The target is a scytalone dehydratase-like domain-containing protein from leotiomyceta.

Target sequence: MGSIGSMSPIGKERITFDEWLDCSGVLYEWADCYDNKNWYGLMDIIAPTLTIDYDKVNNAKFTDLPAEKYIAMMSDPLFLGDELVASQHLIGATKWEKVSDVEMVSHHQSRAAHQRFEDVRRRDVAVKGHGHGTVTTFYKKIDGQWKWAGIKTKVIWNEFDFEHVFRGAAGKE

Starting minibinder: GPSDVYKEFLRRNVEKMAKEFGYTEKEVAALRDIAVKIAAHNGDYDFDELTKDLTPEERARVRAGARELRKLHRKIFLVMFSV

This is the structural model for those sequences.
Amino acid sequence: MGSIGSMSPIGKERITFDEWLDCSGVLYEWADCYDNKNWYGLMDIIAPTLTIDYDKVNNAKFTDLPAEKYIAMMSDPLFLGDELVASQHLIGATKWEKVSDVEMVSHHQSRAAHQRFEDVRRRDVAVKGHGHGTVTTFYKKIDGQWKWAGIKTKVIWNEFDFEHVFRGAAGKE
Amino acid sequence: GPSDVYKEFLRRNVEKMAKEFGYTEKEVAALRDIAVKIAAHNGDYDFDELTKDLTPEERARVRAGARELRKLHRKIFLVMFSV
């Protein structure tokens, strides 16, 4: 009877089935909201303040970032908010770490495919670009509900012409 | 206006560049103005107007700094949006 709920050999508590089910659902909804540009749905599943850690790019770590600022950043029409840009954020194999009864961390293998179409008919591709890496996701239990509480990304490599997928990133040199 | 997140990121890097490369106060002020334009994601700004009070040498240093700020801006999108 020591499988579920028992302490790990190193003293860490194991994730319960219900915690796994709930947090996996939150992770799926995060990717799905991105790919469908469902910014209202994303706002419903994120914590009021977030940890955003892009520190692989100098000084790009933010603690206690208000959720609305994160949404404004993600939904910018020159980036993911661009209706001509399609994406798929594939969630691969995922490792779970229980921090406490109210804090969870996951680490997943990630591939995010992107392409920008020439126009709204979505027949011809103007630019294609993909990212390969891992994603660490933070979760907090707030008022009995698990919420997406932040992200840390590790890009291993980009494929095709990712630098030109987003029109906002294609500024003058 | 520009996203507060992008503005803060670029502001932090202007301060780091000033410390590392010894930019003058006038050069830092010009770089901060440029950082605001970069954070607005339009890329178009009047470099000559923003650097009008600088010498040709100072202007060359600021132009190099502006190129670094654009590289950093692009890098965050590679990290943020590619996975």

Every structure and outcome here is a computer prediction, with nothing measured in a lab.

The first trial puts isoleucine in place of the binder's Phe81, which lies against target Met74, Phe79, Leu80 and Phe166 and hydrogen-bonds through its backbone to His114. Computed binding goes down, so the starting design remains the incumbent, our best so far. Isoleucine touches target Phe79, Phe162 and Phe166, and backbone hydrogen bonds disappear here and nearby. Perhaps a side chain that branches so close to the backbone crowds this spot.

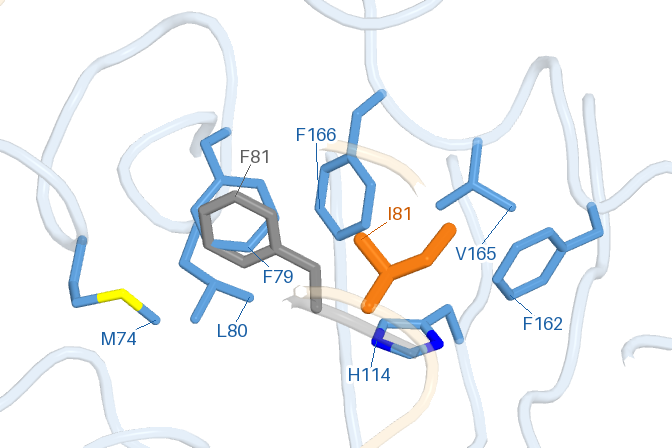
Isoleucine (orange) in place of Phe81 (gray), with target residues including Met74, Phe79 and Phe166 in blue. The close-ups each come from a single predicted structure, whose polar contacts are dashed; the description keeps to bonds found in a majority of the models.

Next comes tyrosine in place of Val79, which rests on target Tyr54, Val57 and Val155. Predicted affinity holds about steady. The ring trades target Tyr54 for Lys56 and keeps both valines, plausibly an even exchange.

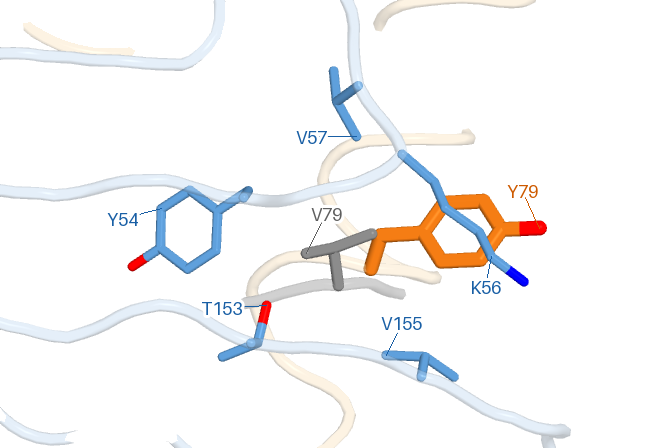
Tyrosine in place of Val79, near target Tyr54, Lys56, Val57 and Val155.

Now take methionine in place of Arg74, which touches target Glu173 and hydrogen-bonds to the backbone of Gly171. The prediction is essentially a tie. Methionine settles against target Glu163 instead, suggesting that the arginine's contacts are replaceable.

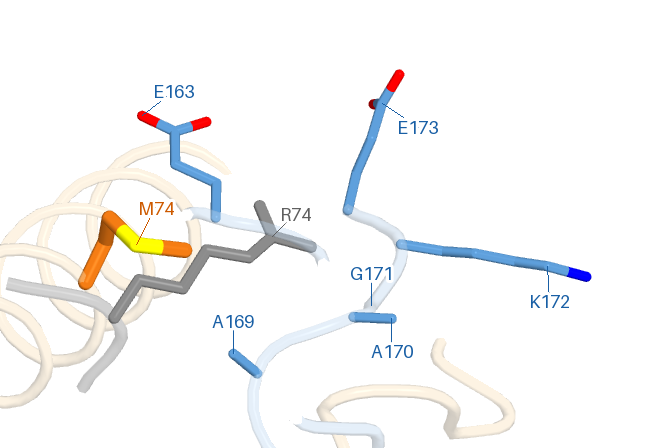
Methionine in place of Arg74, with target Glu163, Gly171 and Glu173.

What about glutamate in place of Leu78, which leans on target Phe162? Computed binding hardly moves. Glutamate only grazes target Val155, Asn158 and Phe162, so the leucine's packing probably adds little in this design.

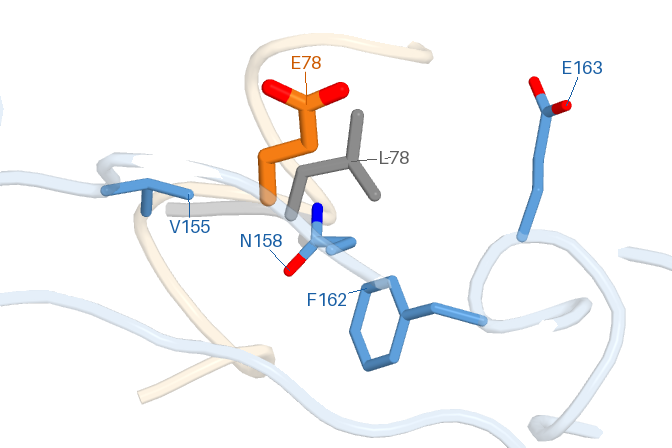
Glutamate in place of Leu78, beside target Val155, Asn158 and Phe162.

One position back, we have tryptophan in place of Phe77, whose partner is target Phe79. It comes out about level in the prediction. The larger ring also reaches target Phe166, Gly168 and Ala169, but binder Tyr6, Val79 and Phe81 each give up an interaction, which may cancel the gain.

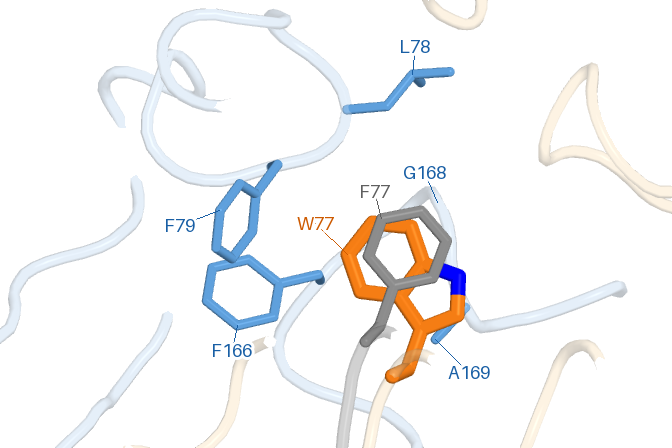
Tryptophan in place of Phe77, with target Phe79, Phe166 and Ala169.

The next trial combines aspartate in place of Tyr6, leucine in place of Arg12, glutamate in place of Asp44 and methionine in place of Val83. On the target, the tyrosine touches Met73, the arginine hydrogen-bonds to the backbone of Asn59 and Lys61, the original aspartate pairs with Lys172, and the valine nestles near Val135 and Thr153. Predicted affinity falls. The binder cannot be placed reliably, so we have no new contacts to read and cannot single out a mutation.

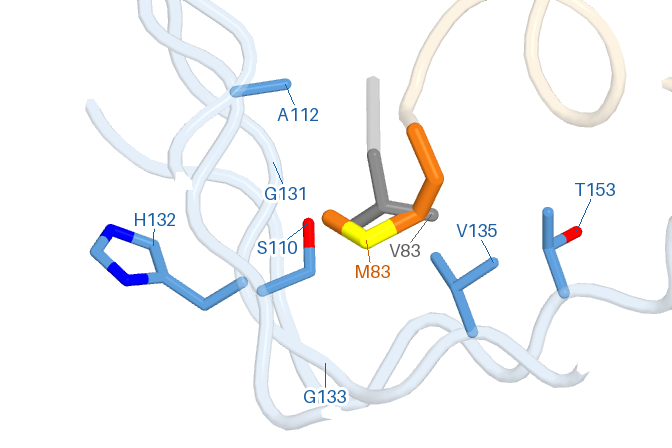
Methionine in place of Val83, among target Gly131, His132, Val135 and Thr153.

In a binder loop, consider glycine in place of His41, which contacts target Leu78 and Phe79. There is no real change in computed binding. Glycine merely brushes target Gly168, so the histidine's packing appears dispensable.

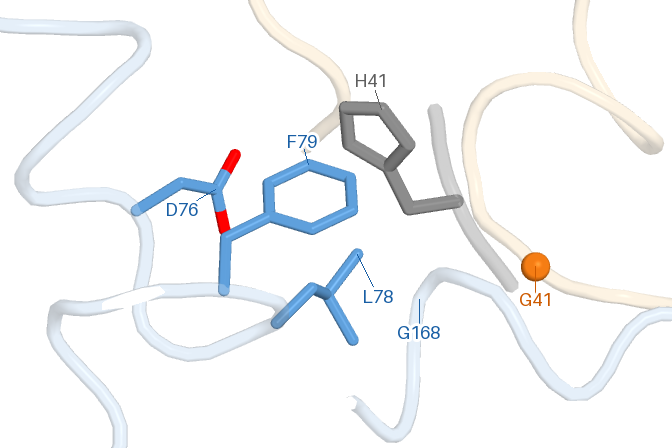
Glycine in place of His41, near target Leu78, Phe79 and Gly168.

Back in the fourth helix, we have isoleucine in place of Phe77, the ring that meets target Phe79. This comes out ahead in the prediction and becomes the incumbent. Isoleucine keeps that contact and adds target Ala169, while binder Asn13 gains a hydrogen bond to target Asn59. Tryptophan also reaches that alanine, so the advantage may lie in a compact hydrophobic shape that leaves its neighbors undisturbed.

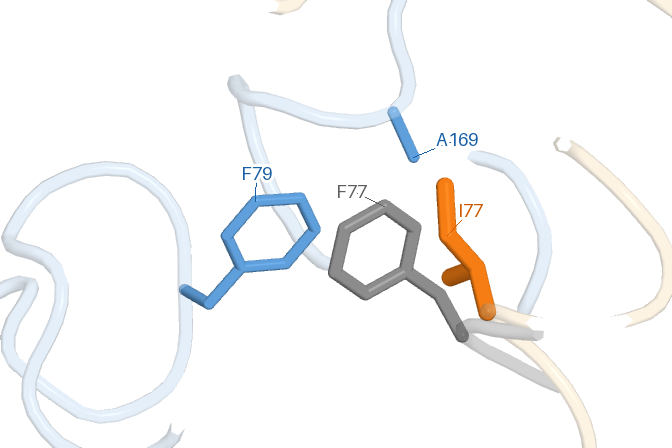
Isoleucine in place of Phe77, beside target Phe79 and Ala169.

Then comes tyrosine in place of Ser82, which hydrogen-bonds to target Gly131 and Asn158 and touches Phe162. Predicted affinity falls sharply. Yet tyrosine makes extensive contacts, including hydrogen bonds to the target backbone at His130, Trp157 and Asn158, and these do not explain the drop. Binder His41 does lose its hold on the target, so accommodating the ring may shift the binder.

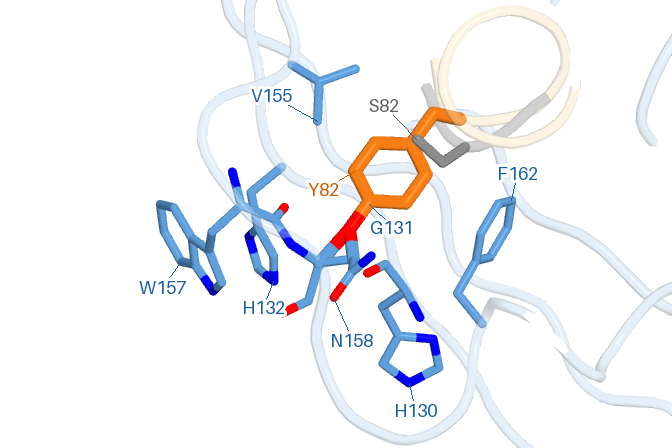
Tyrosine in place of Ser82, with target His130, Gly131, Trp157 and Asn158.

Another combination brings aspartate in place of Glu8, alanine in place of Arg12, threonine in place of Asn13 and glutamate in place of Met80. The first three original residues engage the target between Asn58 and Phe62, and the methionine sits against target Tyr54 and Met73. The variant comes out far behind in the prediction, with no dependable bound arrangement. Lost hydrogen bonds or a charge on a hydrophobic patch could be responsible, but the trial cannot separate them.

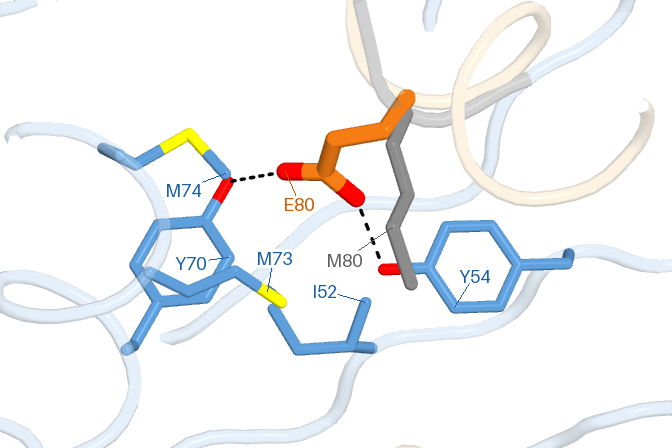
Glutamate in place of Met80, near target Tyr54, Met73 and Met74.

We return to the ring lying against target Met74, Phe79, Leu80 and Phe166, now with glycine in place of Phe81. Computed binding goes up by a wide margin, and this mutation joins Ile77 in the incumbent. Glycine only skims target Phe79, Ala112, His114, Phe162 and Phe166, so its contacts do not account for the gain. With isoleucine behind phenylalanine and glycine well ahead, a reasonable inference is that this position needs less bulk or a freer backbone.

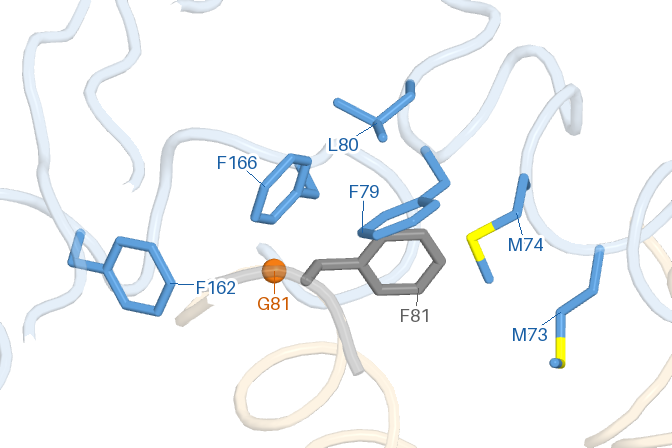
Glycine in place of Phe81, with target Met74, Phe79, Leu80 and Phe166.

Over in the first helix, take serine in place of Asn13, which hydrogen-bonds to target Asn59 and the backbone of Asn58. Predicted affinity falls, and the asparagine stays. Serine retains only the bond to target Asn59, probably being too short to span both partners.

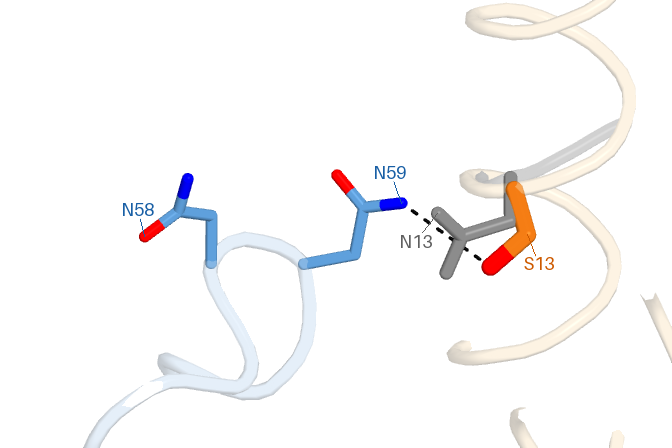
Serine in place of Asn13, beside target Asn58 and Asn59.

Next is leucine in place of Ile76, which touches target Tyr54, Val57 and Phe62. The two designs are roughly even in the prediction, so the incumbent stands. Leucine loses target Phe62 but keeps the other two hydrophobic partners, which seem to suffice.

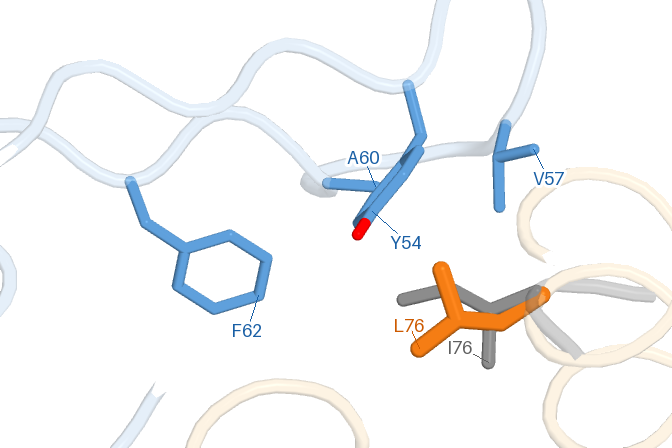
Leucine in place of Ile76, near target Tyr54, Val57 and Phe62.

Leucine in place of Ile76 now returns alongside serine in place of Lys16, aspartate in place of Gly43 and lysine in place of Arg74. Beforehand, the isoleucine has the partners just described, Lys16 grazes target Asn58 and Asn59, Gly43 has no lasting contact, and Arg74 hydrogen-bonds to the backbone of target Ala169. Computed binding goes up, and all four mutations are carried forward.

Binder Ser16 hydrogen-bonds to target Asn59, Asp43 just reaches target Lys172, and Leu76 packs as it does alone. Binder Lys74 forms a salt bridge with target Glu163 and a hydrogen bond to the backbone of Lys172. Since leucine alone is neutral, the new polar contacts are a likely explanation, though no one mutation can take the credit.

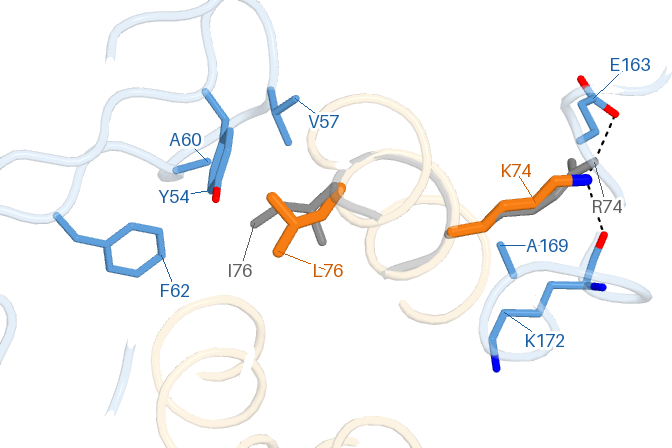
Lysine in place of Arg74 and leucine in place of Ile76, with target Tyr54, Val57, Glu163 and Lys172.

Now consider arginine in place of Phe9, which covers target Val57, Asn59, Ala60 and Phe62. It comes out behind in the prediction. Arginine hydrogen-bonds to the target backbone at Asn58 and Asn59 but gives up the hydrophobic contacts, and binder Arg12 loses its bond to target Lys61. The new bonds apparently cannot repay those losses.

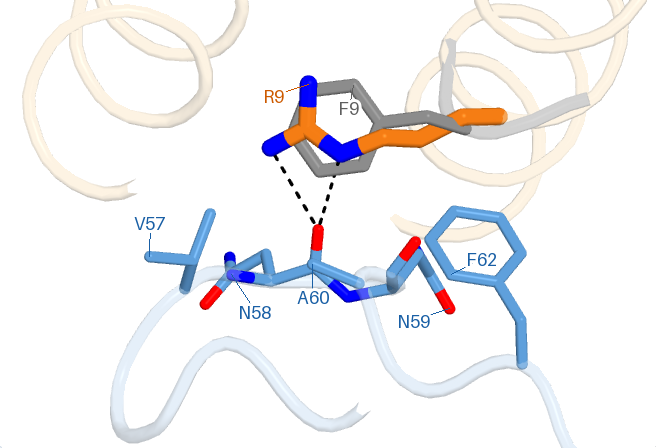
Arginine in place of Phe9, among target Val57, Asn58, Asn59 and Phe62.

The best design overall therefore carries Ser16, Asp43, Lys74, Leu76, Ile77 and Gly81, and its predicted affinity is far above that of the start.

Final sequence: GPSDVYKEFLRRNVESMAKEFGYTEKEVAALRDIAVKIAAHNDDYDFDELTKDLTPEERARVRAGARELRKLHKKLILVMGSV

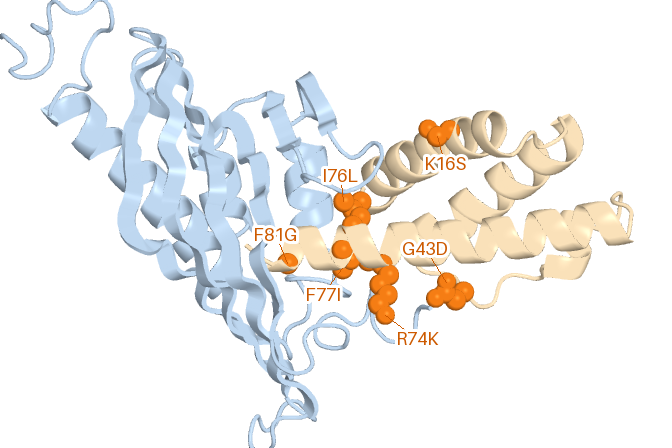
The final complex, with the target pale blue, the binder pale orange and side chains that differ from the start as orange spheres.

So what does this target want? In the binder's first helix, the predictions favor an aromatic ring over arginine at position 9, against target Val57 and Phe62, and asparagine over serine at 13, bridging target Asn58 and Asn59. Binder Arg12 and Ser16 add hydrogen bonds nearby, though neither is tested alone.

In the binder's fourth helix, they favor a compact hydrophobic residue at 77, against target Phe79, and accept either hydrophobic option tried at 76 and 79. Binder Met80 on target Tyr54 and Met73, and binder Lys74 facing target Glu163, have support only from combined mutations. Positions 41 and 78 tolerate the changes tried.

Above all, the predictions favor small residues near the binder's tip, with glycine at 81 and serine at 82. Avoid bulky or branched side chains at 81 and a large ring at 82, however many contacts they seem to offer.